Interviewer: What is the target?

Designer: A zinc-binding protein from Aquitalea, involved in type VI secretion, or possibly one domain of it.

Interviewer: The target sequence is: MRFVIRQGCRITGRGEVVEGMVDGPTLLGIPVSFIGAKVRCDVCNRIGVIAMAGPRGTLGQNNIKGKTLALSGDLVLCRCPVHPRLIHDCQEWQVAT

The starting minibinder, 71 residues long, is: QPSLEEAIRILEEAAAGSKVYEEPLRFFRENWSMIDPSTLRIRRIPEGSGYRLEIRLRMGNVELVYRERLN

Where is the site?

Designer: On target loops, mainly Gly24 to Gly29, Asn63 to Leu69 and Gln91 to Ala96. The binder meets them with its second helix and its second and third strands. All structures and outcomes here are computed, and real binding may differ.

Interviewer: Would Met34Asp with Arg56Pro make the binder better?

Designer: Probably not; it looks far worse, with no reliable pose. The binder's Met34 rests against target Gly24, Pro25 and Lys65, while its Arg56 only grazes Ala96. Aspartate could forfeit that packing and proline could disrupt the second strand, so either may be responsible.

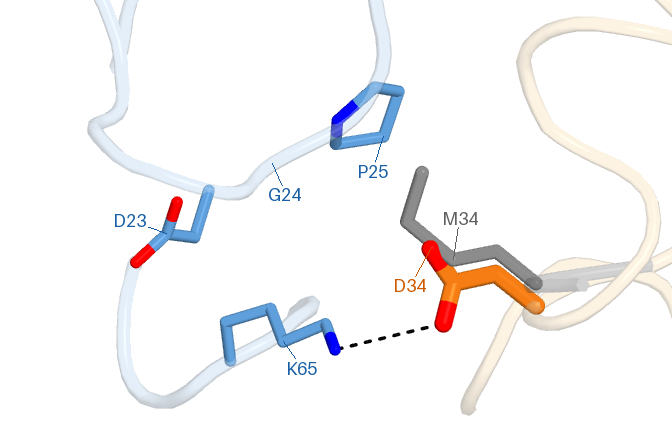
Met34Asp near target Gly24, Pro25 and Lys65, with the old side chain gray, the new one orange and target residues blue. Dashes in these pictures mark polar contacts in a single prediction; the discussion ignores those that don't recur across predictions.

Interviewer: What do Asn31Val and Leu64Val together do to affinity?

Designer: They reduce predicted affinity sharply, leaving no dependable pose. Binder Asn31 hydrogen-bonds to the backbone of target Thr26, which valine's side chain cannot do. Binder Leu64 lies against target Trp93 and Val95, where valine has less reach. The effects can't be separated.

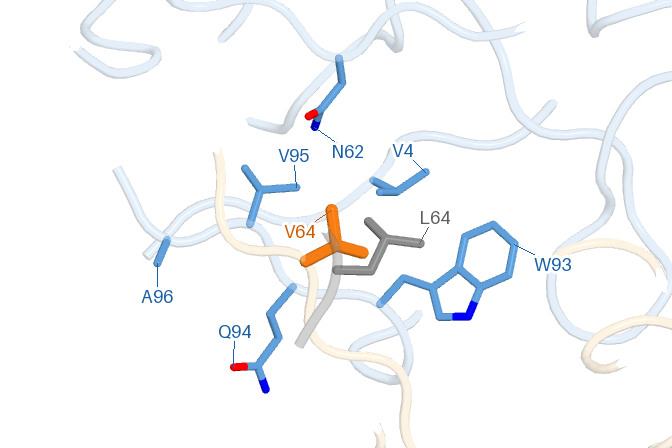
Leu64Val near target Trp93 and Val95.

Interviewer: Assume Arg26Lys and Tyr66His are introduced. Is binding predicted to drop?

Designer: No, it's predicted to stay level. Lysine still touches target Leu28, histidine still meets target Glu92 and Trp93, and binder Glu23 gains a hydrogen bond to Trp93. Keeping a long positive side chain and a flat ring seems sufficient, but the parent sequence stays.

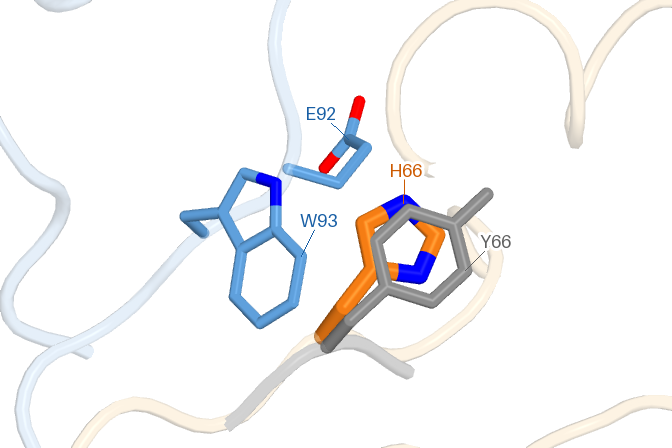
Tyr66His beside target Glu92 and Trp93.

Interviewer: Is the design with Phe27Ile and Val65Met a stronger binder than the parent sequence?

Designer: No, it's predicted to be weaker. Isoleucine keeps target Leu27 and Trp93 and adds Leu28. Methionine preserves the backbone bond to target Gln94 but packs there instead of on Ala96. Binder Glu23 also nears target Glu92, so repulsion may contribute. Neither mutation can be singled out.

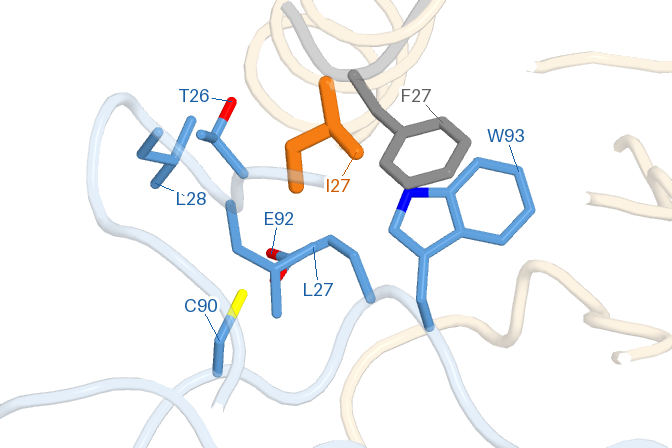
Phe27Ile among target Leu27, Leu28 and Trp93.

Interviewer: Should I expect Glu23Val to boost binding?

Designer: No, expect a steep decline, with no trustworthy pose. Binder Glu23 lies against target Trp93. Valine is shorter and less suited to a helix, which may cost that contact or unsettle the helix.

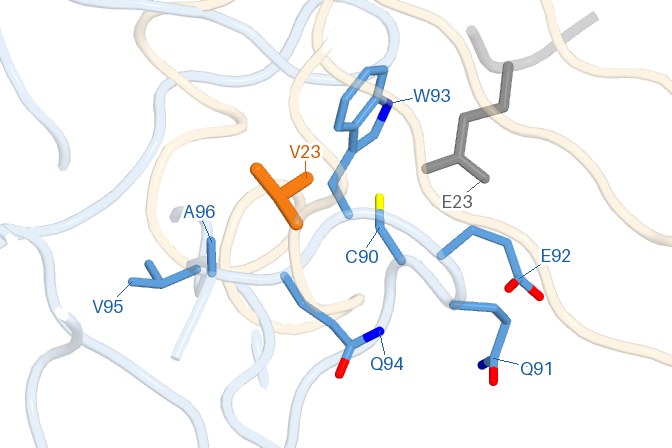
Glu23Val, laid onto the earlier design's pose, near target Glu92 and Trp93.

Interviewer: Tell me plainly whether Tyr66Val helps or harms binding.

Designer: It harms predicted binding badly. Valine keeps target Trp93 but loses Glu92, which binder Glu23 now approaches, like charge to like charge. Binder Ile55 also leaves Trp93. Since the histidine design holds level, a ring spanning both target residues seems to matter.

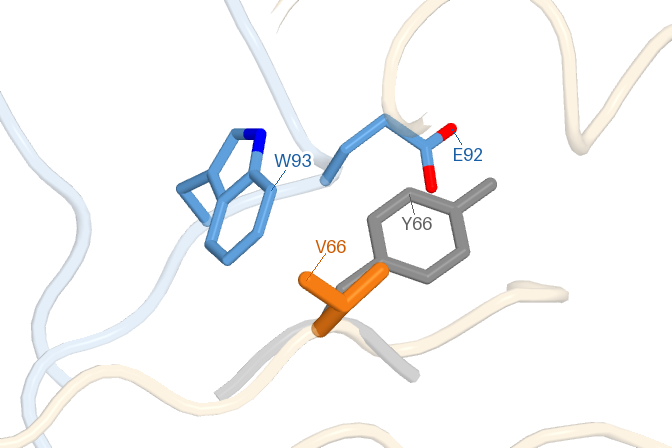
Tyr66Val beside target Glu92 and Trp93.

Interviewer: Would Val65Thr improve the binder?

Designer: Probably not; it looks worse. The backbone bond to target Gln94 survives, but the side chain trades target Ala96 for Met1, and binder Leu64 loses target Val95. A hydroxyl replacing a methyl may suit this strand pairing less well.

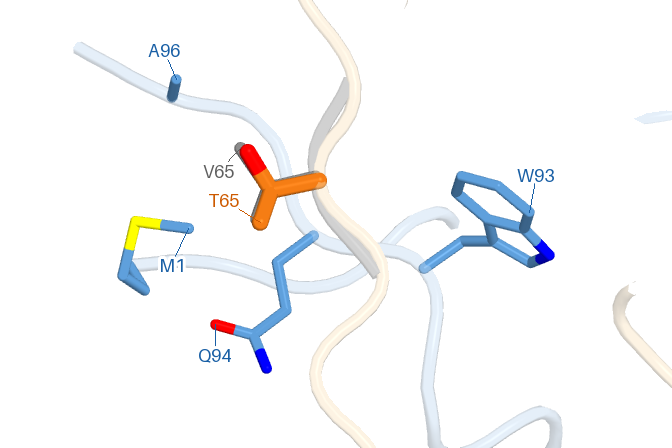
Val65Thr near target Met1, Gln94 and Ala96.

Interviewer: What happens to affinity with Gly60Ala and Val62Leu?

Designer: It falls heavily in the prediction. Leucine gives up target Asn63 and Ile64 while gaining Val95. Alanine, like the glycine, hardly reaches target Asn63, and binder Asn61 loses its backbone bond to that residue. The binder's loop may need glycine's flexibility, but neither mutation is isolated.

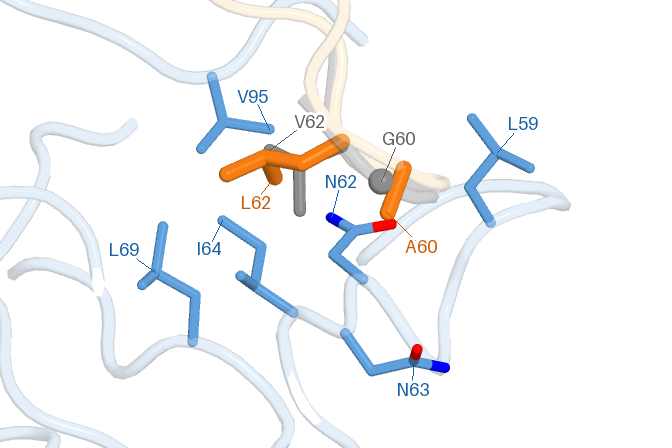
Val62Leu and Gly60Ala near target Asn63, Ile64, Leu69 and Val95.

Interviewer: Suppose Glu30Ile is introduced. Is binding predicted to drop?

Designer: Yes, a long way. Binder Glu30 hydrogen-bonds to target Thr26 and the backbone of Leu28 and Gly29. Isoleucine cannot, and touches target Trp93 instead. The pose shifts, and binder Arg26 and Phe27 lose their packing, suggesting those bonds hold the helix in position.

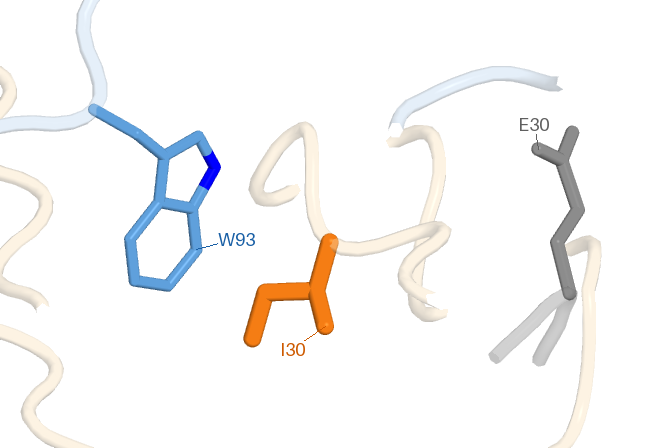
Glu30Ile near target Trp93, with the old binder laid onto the new pose.

Interviewer: Does the Met59Phe design bind more strongly than the parent sequence?

Designer: No, far more weakly, by prediction. The ring keeps target Pro25 and adds Ile64 and Leu69, but binder Val62 loses target Asn63 and Ile64. The rigid bulk probably crowds its neighbour, so extra contacts needn't mean a better fit.

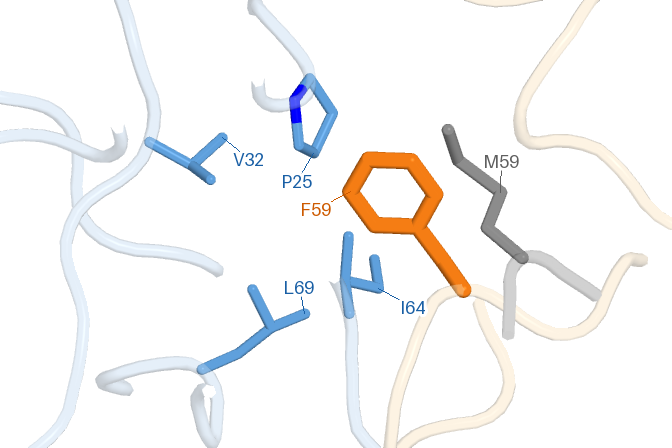
Met59Phe among target Pro25, Ile64 and Leu69.

Interviewer: Should I expect a boost from Tyr51Ser with Val62Phe?

Designer: Yes, a boost is likely, and this becomes the parent sequence. Binder position 51 has no lasting target contact either way. Phenylalanine keeps target Ile64 and Leu69, trading Asn62 and Asn63 for Thr68 and Val95. Covering that largely hydrophobic patch may help, although the serine could contribute indirectly.

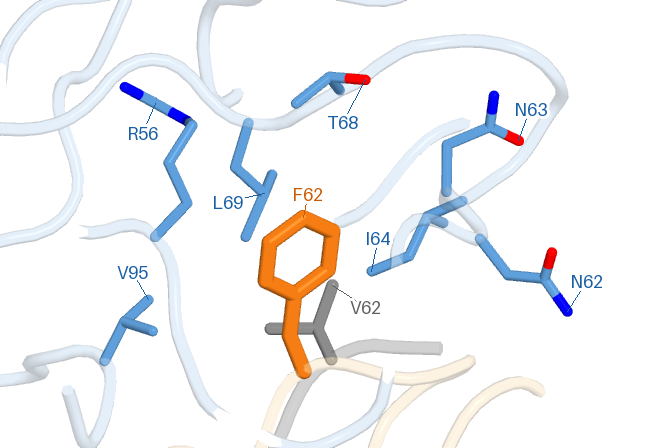
Val62Phe among target Ile64, Thr68, Leu69 and Val95.

Interviewer: Plainly, does Leu57Tyr help or harm?

Designer: It greatly harms modelled binding. Both side chains touch target Trp93, and binder Met34 loses target Lys65. That hardly explains so large a fall; perhaps a bulky, polar ring fits poorly here.

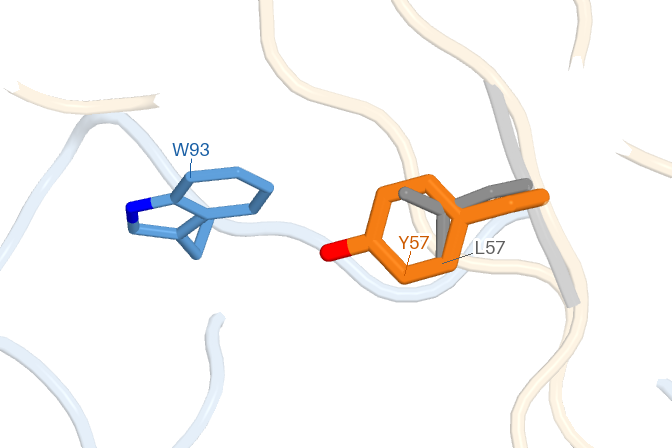
Leu57Tyr beside target Trp93.

Interviewer: Would Phe27Tyr make the binder better?

Designer: Probably not; it looks worse. The ring still sits against target Leu27 and Trp93, so the contacts give no explanation. The added hydroxyl may be unwelcome in these nonpolar surroundings.

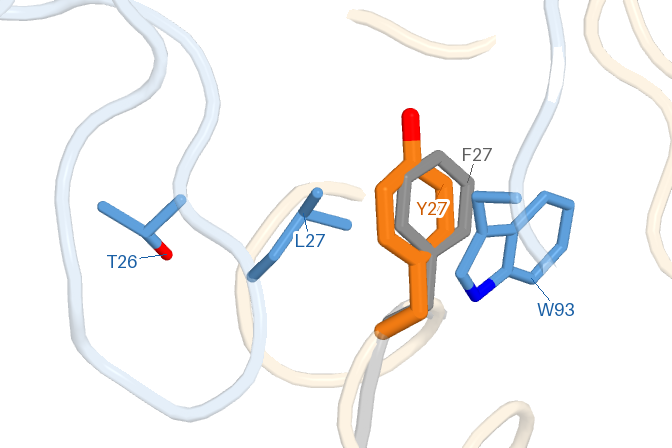
Phe27Tyr near target Leu27 and Trp93.

Interviewer: What does Phe62Asp do to affinity?

Designer: It raises predicted affinity, and is carried into the parent sequence. Aspartate gives up target Ile64 and Thr68, keeps Leu69 and Val95, and hydrogen-bonds to Asn63. That polar partner apparently repays the lost packing, so this position doesn't require a hydrophobic residue.

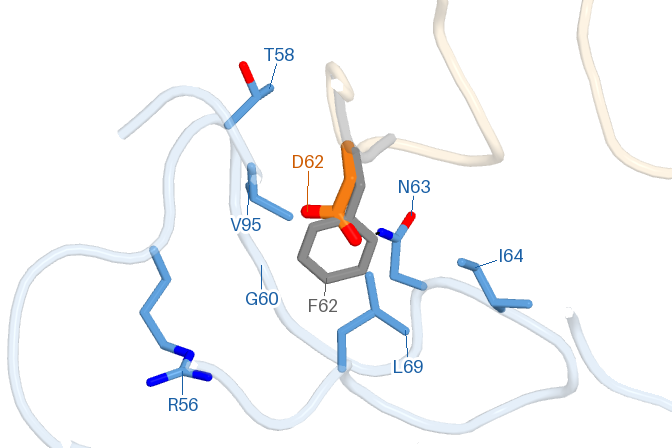
Phe62Asp near target Asn63, Leu69 and Val95.

Interviewer: Assume Met59Leu is introduced. Is binding predicted to drop?

Designer: No, it's predicted to stay level, and the parent sequence is kept. Leucine touches target Pro25 and Ile64, as methionine now does. A medium-sized aliphatic side chain seems to fit where phenylalanine looks too bulky.

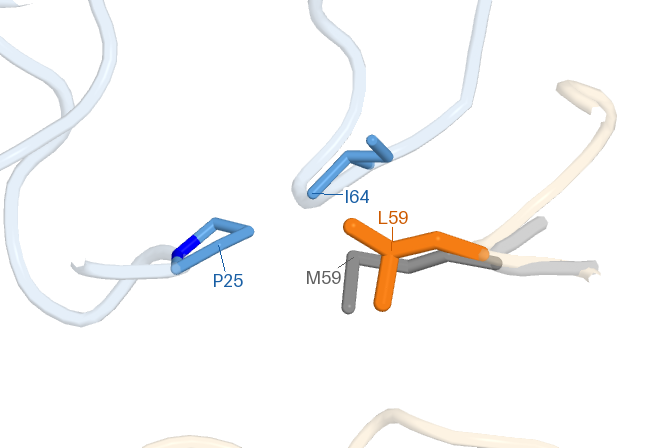
Met59Leu beside target Pro25 and Ile64.

Interviewer: Is the Arg56Ile design a stronger binder than the parent sequence?

Designer: No, it's predicted to be equivalent, and isn't adopted. Neither side chain holds a steady contact with the target. Isoleucine suits a strand, which proline generally doesn't, and arginine itself seems dispensable here.

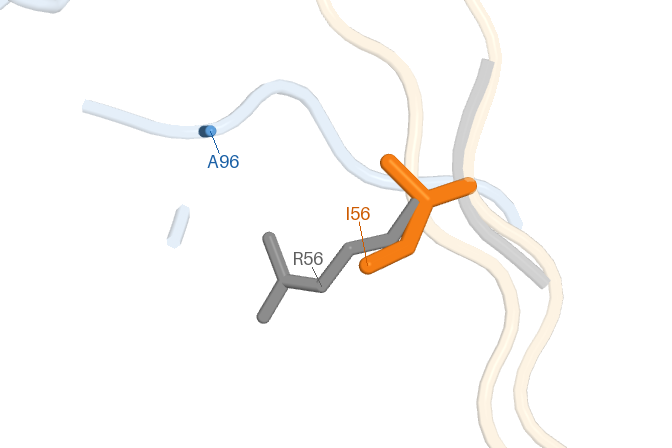
Arg56Ile near target Ala96.

Interviewer: Which design is best overall?

Designer: The one carrying Tyr51Ser and Val62Asp relative to the start. It is predicted to be far better, with a confidently modelled interface.

Its sequence is: QPSLEEAIRILEEAAAGSKVYEEPLRFFRENWSMIDPSTLRIRRIPEGSGSRLEIRLRMGNDELVYRERLN

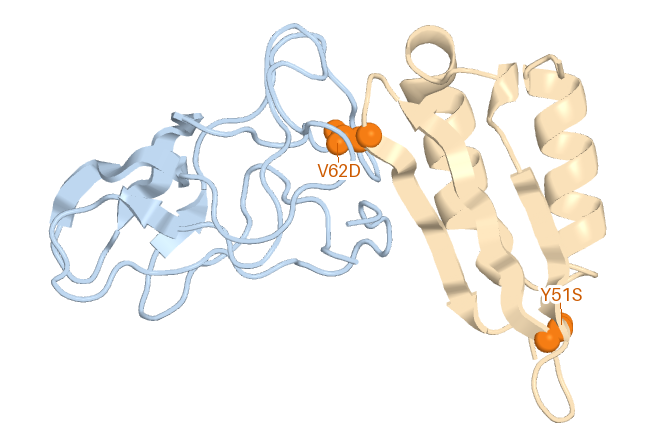
The final complex, target pale blue and binder pale orange, with side chains that differ from the start as orange spheres.

Interviewer: What does this target want from a binder?

Designer: The predictions favor surrounding target Trp93 with the binder's Phe27, Ile55, Leu57 and Leu64, plus a ring at 66. On the binder's helix, they favor keeping Glu23, and the hydrogen bonds from Glu30 and Asn31 to the target loop around Thr26. Met34 covers target Pro25, though it and Asn31 change only in paired mutations.

The binder's third strand pairs with target Gln94 and Ala96, with valine preferred at binder position 65. Position 59 suits methionine or leucine, and 62 does best with aspartate reaching target Asn63.

The predictions argue against tyrosine at binder positions 27 or 57, phenylalanine at 59, and branched hydrophobic replacements at 23, 30 or 66.